Shaping a nanobody to a Lon N-terminal domain

How does a binder cover an oily patch without stranding the charged and polar groups around it? That is the problem posed by this site on a Lon N-terminal domain-containing protein from Shewanella, where a helix and neighboring strands present leucine, isoleucine and phenylalanine among side chains that need water or a hydrogen-bonding partner. All structures and binding effects here are a model's predictions, not measurements.

The target sequence: MKDYLVVNVDDIRTNFFAKRLPVMPLPLAILPGGIQRLKIFEPKYLSMIKVAIEGEGFVVCLHKKDSPYSSSNWGVWVKIIDFNLGEGSILLIDIQALTMVKLNTVERDACGLLTAALTPIQHWGFREISAETRELVESLREIFKSHISLRELYKKTHFYDANWVCARFIEVLPLSLNEKEKFIFDYSFDQIEGFLHTLIQGTVKNS

The starting binder, a nanobody of 113 residues: QVQLQESGGGLVQPGGSLRLSCAASGTTLGLLPMGWYRQAPGKERELVASILSAELIKYAESVEGRFTISRDNVKNTLYLQMNSLKPEDTAMYYCRDDLGRSWGQGTQVTVSS

This is the structural model for those sequences.
């Protein structure tokens, strides 16, 4: 149950308020417990990875074209958990999302990398599987079964945690980043569960 | 331009140990993934071990448990500790800066009775 970070608020207050991390805006949403594979080819991001490996990881936030620094005001603290070389010696990294954070002060450092001061965000906690969640679990298992890329990323899964299940759905469903952001911040867990059920029913009927 | 120089090869009996070193120069401190490769006579070069950080390391299945890769970013040096050597480990060993595609000149390891 503790394979991903469950953050104690008191520990966060003592550990985060003085810390700055590199920030990488991306056109994707990732939530705690999620794993993503990234292709890294730009020198800017190779420099960021060097800093992140020597430090405490980095933050992935949403790319927002019209915002300052083209970044959302929140993101997820991630650590690099694996690497590979892709075709043409392109670095592939697998990142695991640990904790949601608010970006309080975004700055560009001397190397041109974005950095931010961080405050942890409390998000959904552990939730037991209910009768309503069982259908989502079965659907997610089928998605993982049919998509080798997902199976390869997740050496451990947490189908016993309804939060983990719903988060994985939000990450993989073909929703706009704005829609995903609303699911993350504007709705209760029960509302999210209901919406995901509706989306899954629609996807199954259309396939 | 990165220059890589391997050392530490030699002749050793089966079950023995060697430690290879690769000194890097050319102002590219903090090179991301580096690796050790080997090439036996008549065979293609193969990956032995690769490192991104102290906690992100990969080994070929044939050497896992026997070999240990490490990197000292201060000294800009890559290491390969080779224990429990077998005749099948006989090869020219190369270090590589994987992103820059730079190779060293190699150091010979020979395991024979």

Numbering runs sequentially along each chain and follows no antibody scheme. At the start, all three binding loops reach the target. In CDR1, Leu32 meets the target helix and Pro33 touches target Phe83 and Leu91. In CDR2, Ser50, Leu52, Leu56 and Lys58 gather around the same Phe83. CDR3 lies along the target from Leu85 to Leu91. Each round makes replacements in the parent sequence, meaning the best design so far, and is judged against it.

For predicted binding, is the variant with L29I and D98E an upgrade or a downgrade? A large downgrade. In the parent sequence, binder Leu29 grazes target Lys50, and binder Asp98 rests against target Leu85. Both replacements are chemically mild, yet the variant cannot be placed reliably on the target. The old contacts do not explain so large a drop.

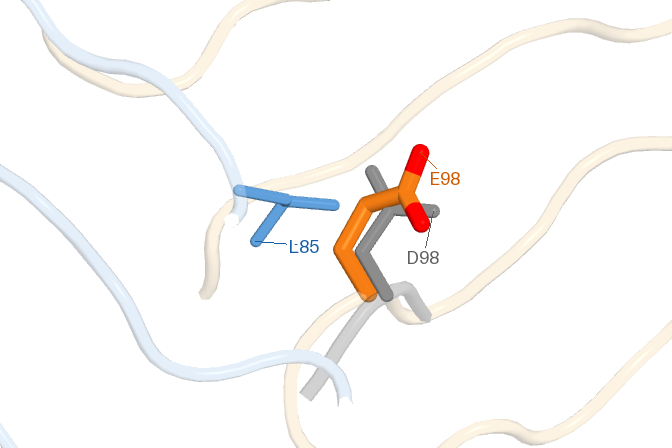
D98E is overlaid on the parent's pose near target Leu85, with the old side chain in gray, the new in orange and target residues in blue. Here and below, any dashes link polar atoms that lie close in one sampled model; the text goes by what most predictions agree on, which may be fewer bonds.

Do A54S and R101E together hurt or help modelled binding? They hurt, badly. Binder Ala54 has no lasting contact, whereas Arg101 hydrogen-bonds to the backbone of target Gly88 and leans on Ser89. No dependable complex emerges, and this round cannot separate the charge reversal from the added hydroxyl.

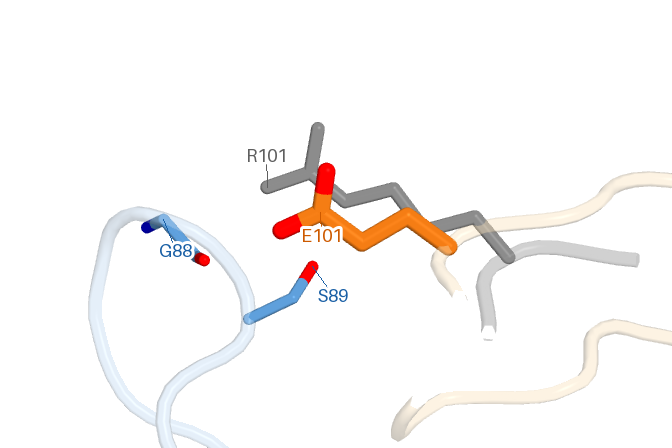
R101E is shown with target Gly88 and Ser89.

Compared with the parent sequence, does the version with L52I and L99F have improved predicted binding? No, it declines sharply. Binder Leu52 spans target Ile53 and Phe83, while binder Leu99 meets target Leu46 and Leu91. Both replacements stay hydrophobic, so altered branching or bulk may be the trouble, but the variant's placement is too uncertain to tell.

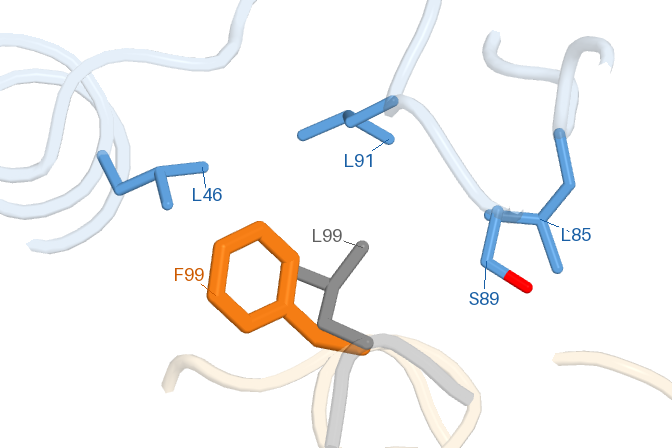
L99F is overlaid on the parent's pose among target Leu46, Leu85, Ser89 and Leu91.

Is computed binding lower or higher after L29I and P33L? Much higher, and this variant becomes the parent sequence. Binder Pro33 touches target Phe83 and Leu91; Leu33 keeps Phe83 and reaches Leu85 instead. Binder Lys58 also gains hydrogen bonds to target Asn84 and the Phe83 backbone, while position 29 gives up its faint touch on target Lys50. Leucine's longer reach plausibly covers the oily strand better, although neither replacement is tested alone.

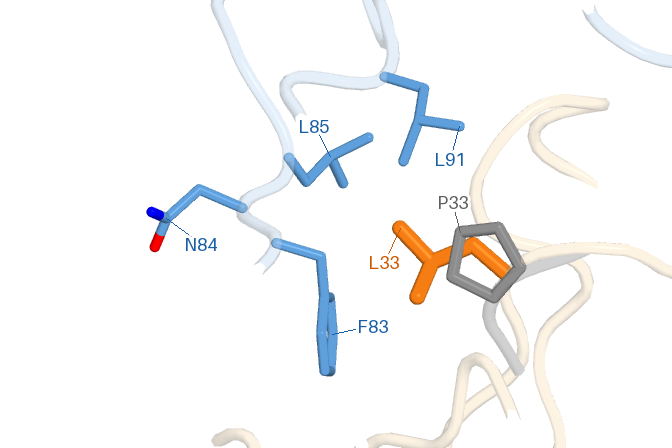
P33L is shown with target Phe83, Asn84, Leu85 and Leu91.

S50D: keep or toss? Toss; predicted binding worsens greatly. Binder Ser50 sits against target Phe83, and with aspartate there the model finds no convincing arrangement. A likely reason is that a carboxylate must shed water beside an aromatic ring that offers no opposite charge.

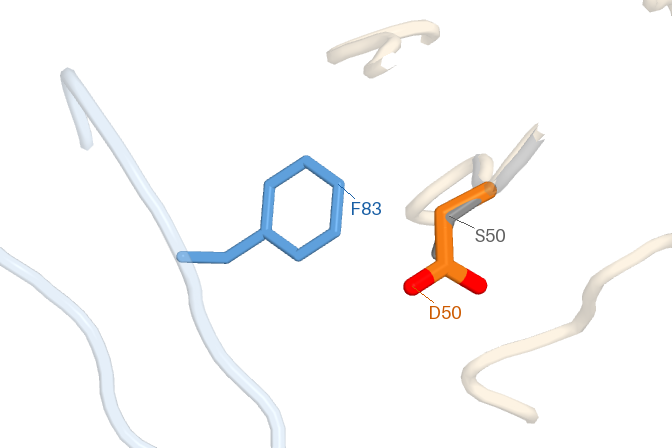
S50D is overlaid on the parent's pose beside target Phe83.

Do L32I and K58T make a better, worse or equivalent binder? A far worse one, by prediction. Binder Leu32 now lies against target Ile49 and Lys50. Binder Lys58 forms a salt bridge with target Asp82, lies along Phe83 and makes its recently gained hydrogen bonds. The variant has no trustworthy pose. Short, neutral threonine could hardly do all of lysine's jobs, though L32I may share the blame.

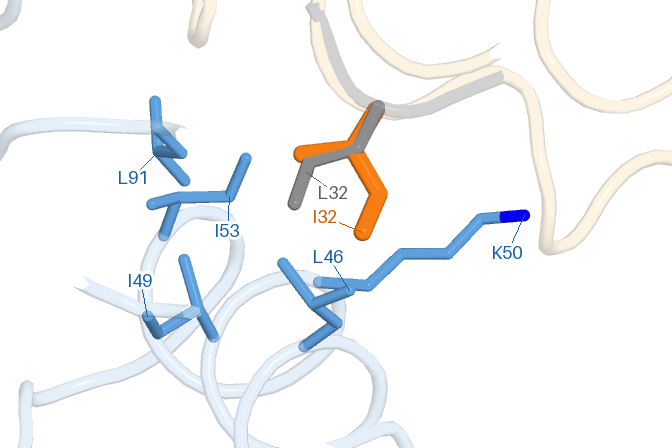
L32I is overlaid on the parent's pose among target Leu46, Ile49, Lys50, Ile53 and Leu91.

Is L56I an upgrade or a downgrade for expected binding? A large downgrade. Binder Leu56 covers target Ile80, Ile81 and Phe83. Isoleucine trades Ile81 for Asp82, and binder Leu33 loses touch with target Leu85. Moving the branch point toward the backbone apparently disturbs the fit along the strand, so even isomers need not be interchangeable.

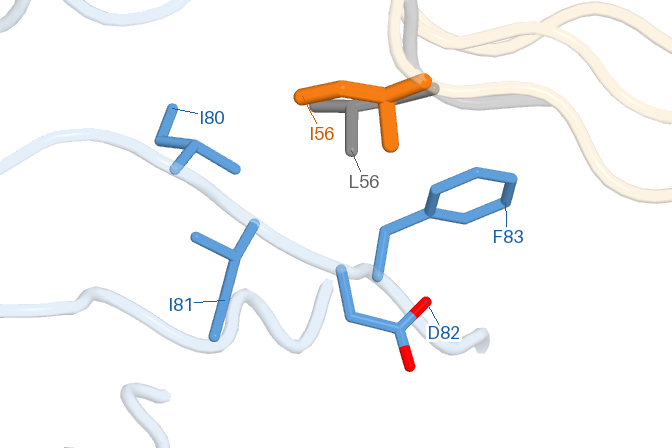
L56I is shown with target Ile80, Ile81, Asp82 and Phe83.

Does D98G hurt or help predicted binding? It hurts, though less severely than the earlier setbacks. Binder Asp98 rests on target Leu85; glycine gives that up and makes a backbone hydrogen bond to target Ser89. The new bond seemingly does not repay the lost packing or the added flexibility of the loop.

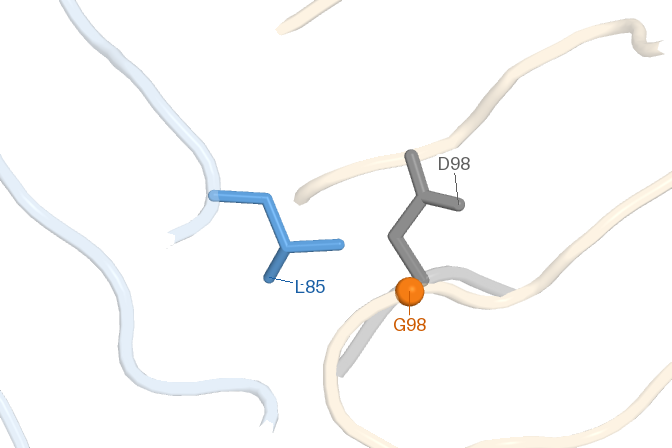
D98G is shown with target Leu85.

Does the version with L33V and L52Y improve on the parent sequence? No, modelled binding falls steeply. Binder Leu33 and Leu52 both touch target Phe83, the former also reaching Leu85 and the latter Ile53. Valine may fall short and tyrosine may crowd its neighbors, but without a reliable complex both ideas remain guesses.

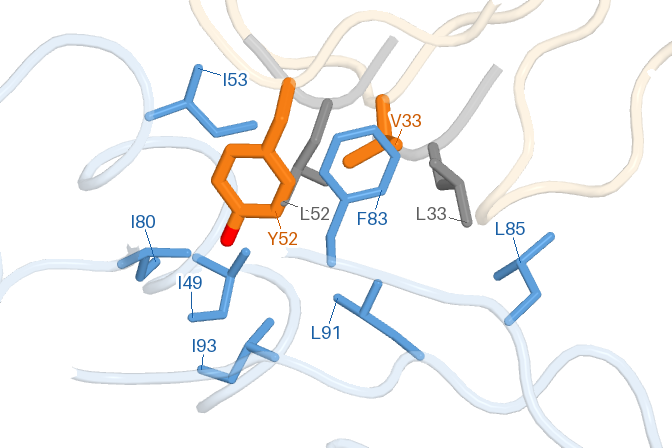
L52Y and L33V are shown with target residues including Ile53, Phe83 and Leu85.

Is predicted binding lower or higher after S53V and R96T? Much lower. Binder Ser53 touches only target Ile53, whereas valine also reaches Lys50 and Glu54. Binder Ile29, Leu52 and Glu55 gain contacts on that helix too. However, binder Asn73 loses a hydrogen bond to target Glu54, and Thr96 lacks arginine's light touch on target Leu85 and Ser89. These losses may matter, and more contact is evidently no guarantee of a better prediction.

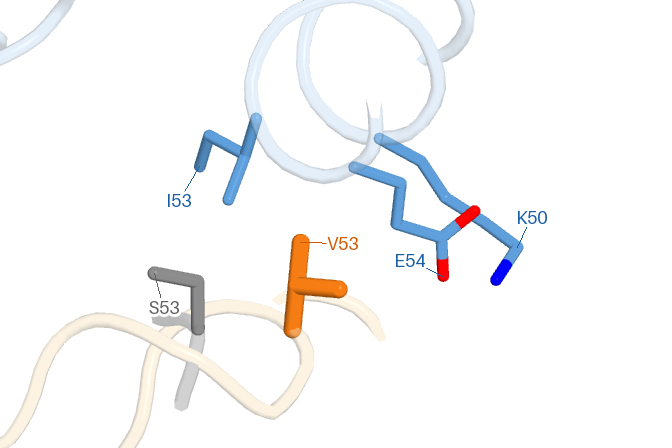
S53V is shown with target Lys50, Ile53 and Glu54.

L52E with R96E: keep or toss? Toss; computed binding is far weaker, and no clear docking position emerges. One replacement puts a charge where binder Leu52 lies against target Ile53 and Phe83, and the other reverses a charge near target Leu85 and Ser89. Burying glutamate in an oily patch is probably costly, though its share of the loss is unknown.

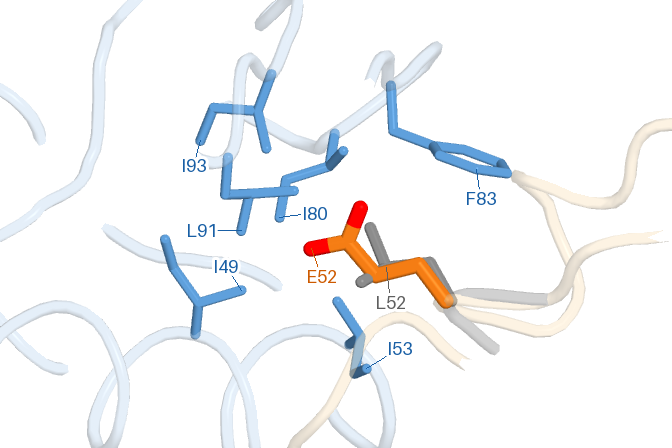
L52E is overlaid on the parent's pose among target Ile49, Ile53, Ile80, Phe83, Leu91 and Ile93.

Does S53G give a better, worse or equivalent binder? A far worse one in the model. Without its side chain, binder position 53 only brushes target Ile53. Binder Leu56 also loses target Ile81, and binder Asn73 again loses its bond to target Glu54. Since the valine variant lacks that bond too, serine may help hold this region in a favorable arrangement.

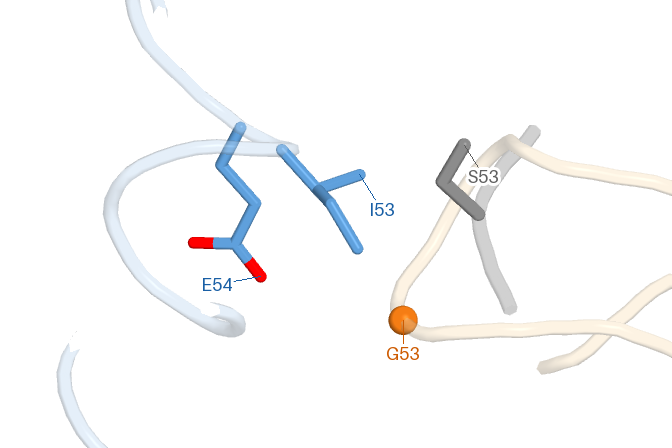
S53G is shown with target Ile53 and Glu54.

For predicted binding, are L32I and L99R an upgrade or a downgrade? A large downgrade. Binder position 32 leaves target Ile49 and Lys50, position 99 leaves target Leu91, and both new side chains settle on target Leu46. The leucines appear to cover the hydrophobic surface better, but the two effects cannot be separated.

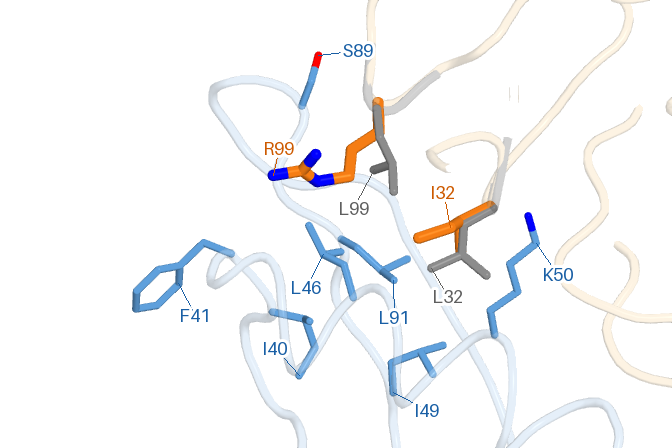
L99R and L32I are shown with target residues including Leu46, Ile49, Lys50 and Leu91.

Does R101E alone hurt or help modelled binding? It helps greatly, and it joins L29I and P33L in the parent sequence. Glutamate drops arginine's bond to the backbone of target Gly88 but still touches and hydrogen-bonds to Ser89. Elsewhere, the backbone of binder Leu31 gains a hydrogen bond to target Lys50. A carboxylate is a good partner for a serine hydroxyl, and the shorter side chain may let the binder settle more favorably. The poor result with R101E in the second round may therefore reflect A54S or the earlier CDR1 sequence.

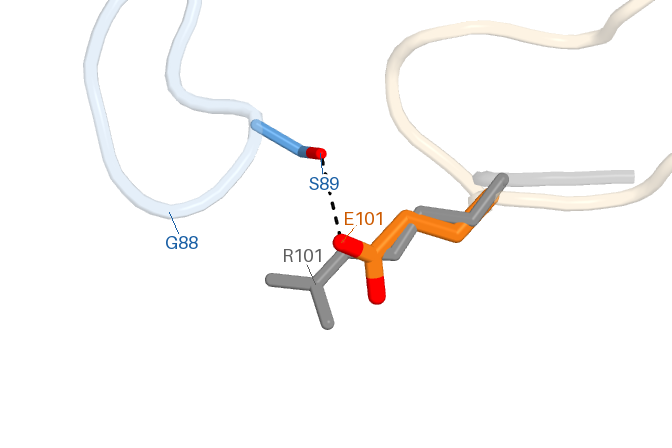
R101E is shown beside target Gly88 and Ser89.

Does the version with S53P and L56Q have improved predicted binding? No, it declines heavily, leaving no credible pose. Binder Ser53 meets target Ile53, and binder Leu56 covers target Ile80, Ile81 and Phe83. Proline constrains the backbone and glutamine brings a polar amide to an oily surface, so either could unsettle CDR2.

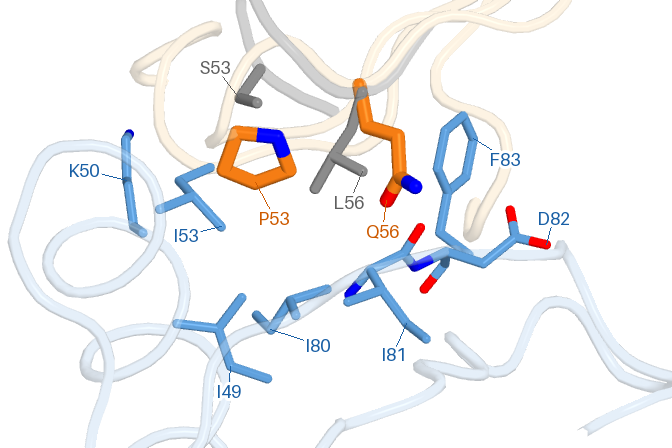
L56Q and S53P are overlaid on the parent's pose near target residues including Ile53, Ile80, Ile81 and Phe83.

Is expected binding lower or higher after K58E and E101K? Much lower. Binder Lys58 pairs with target Asp82, so glutamate there would presumably turn attraction into repulsion. Lysine at binder position 101 also removes the carboxylate beside target Ser89. The variant cannot be placed with confidence, and either reversal may contribute.

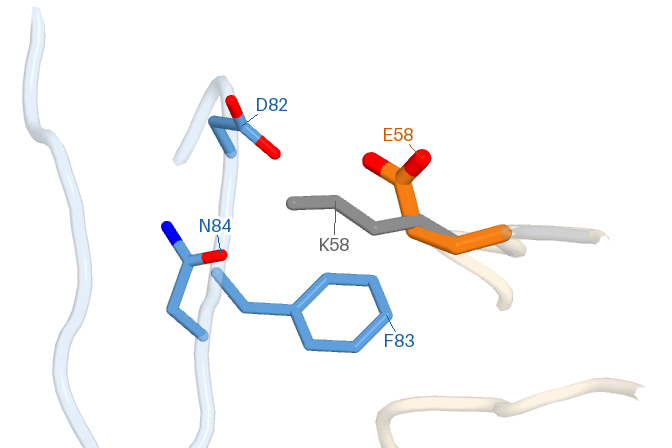
K58E is overlaid on the parent's pose near target Asp82, Phe83 and Asn84.

D98E: keep or toss? Either; predicted binding is about the same, so the parent sequence retains Asp98. Glutamate preserves the contact with target Leu85 and adds a backbone hydrogen bond to Ser89. Glycine also makes that bond but loses Leu85, which suggests that the packing matters more. L29I and D98E coexist comfortably here, so their poor showing in the first round seems to depend on the surrounding sequence.

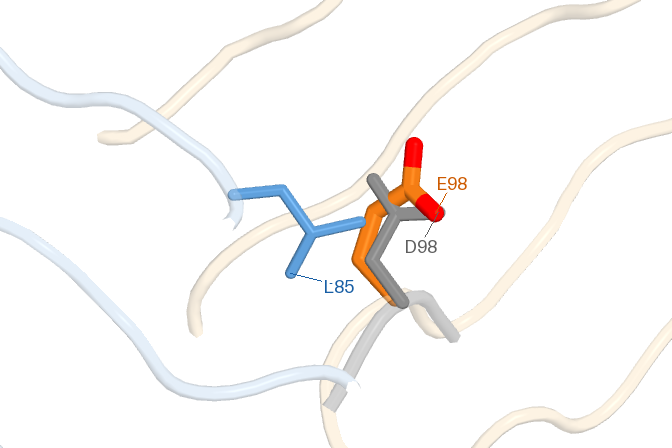
D98E is shown with target Leu85.

Do S50E and R96I make a better, worse or equivalent binder? A far worse one, as computed. Binder Glu50 still touches target Phe83, but Ile96 loses arginine's glancing contact with target Leu85 and Ser89, and the bond from binder Leu31 to target Lys50 disappears. The result fits the idea from S50D that an acid is unwelcome beside the ring, although R96I may also contribute.

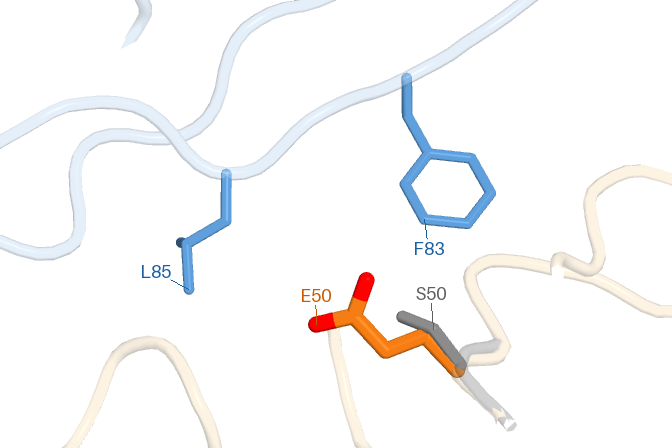
S50E is shown with target Phe83 and Leu85.

The best design overall carries L29I, P33L and R101E. Its interface is modelled with confidence, and it is predicted to bind far better than the starting nanobody.

Its sequence: QVQLQESGGGLVQPGGSLRLSCAASGTTIGLLLMGWYRQAPGKERELVASILSAELIKYAESVEGRFTISRDNVKNTLYLQMNSLKPEDTAMYYCRDDLGESWGQGTQVTVSS

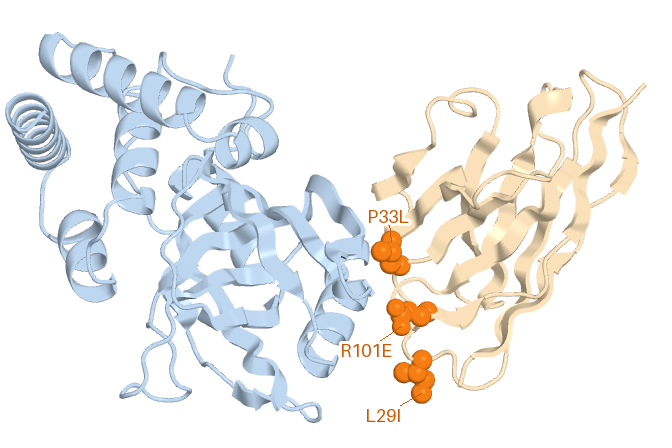
The whole final complex is shown with the target in pale blue, the binder in pale orange and the side chains of L29I, P33L and R101E as orange spheres.

The predictions favor a binder that surrounds target Phe83 and covers the oily surface nearby with well-fitted side chains: leucines at binder positions 33, 52 and 56, flanked by Leu32 on the target helix and Leu99 on target Leu91. Small, neutral serines suit binder positions 50 and 53. At the polar edge, they favor binder Lys58 for target Asp82 and Asn84, glutamate over arginine at 101 for target Ser89, and either aspartate or glutamate at 98 against target Leu85. The backbones of binder Ile29 and Leu31 supply hydrogen bonds to target Lys50.

Single replacements in the binder argue against aspartate at 50, isoleucine at 56 and glycine at 53 or 98. Paired replacements warn, less conclusively, against reshaping the other interface leucines, making them polar or charged, and removing Lys58 or Arg96. Above all, the predictions favor keeping the shape of the hydrophobic center while matching the polar groups around it.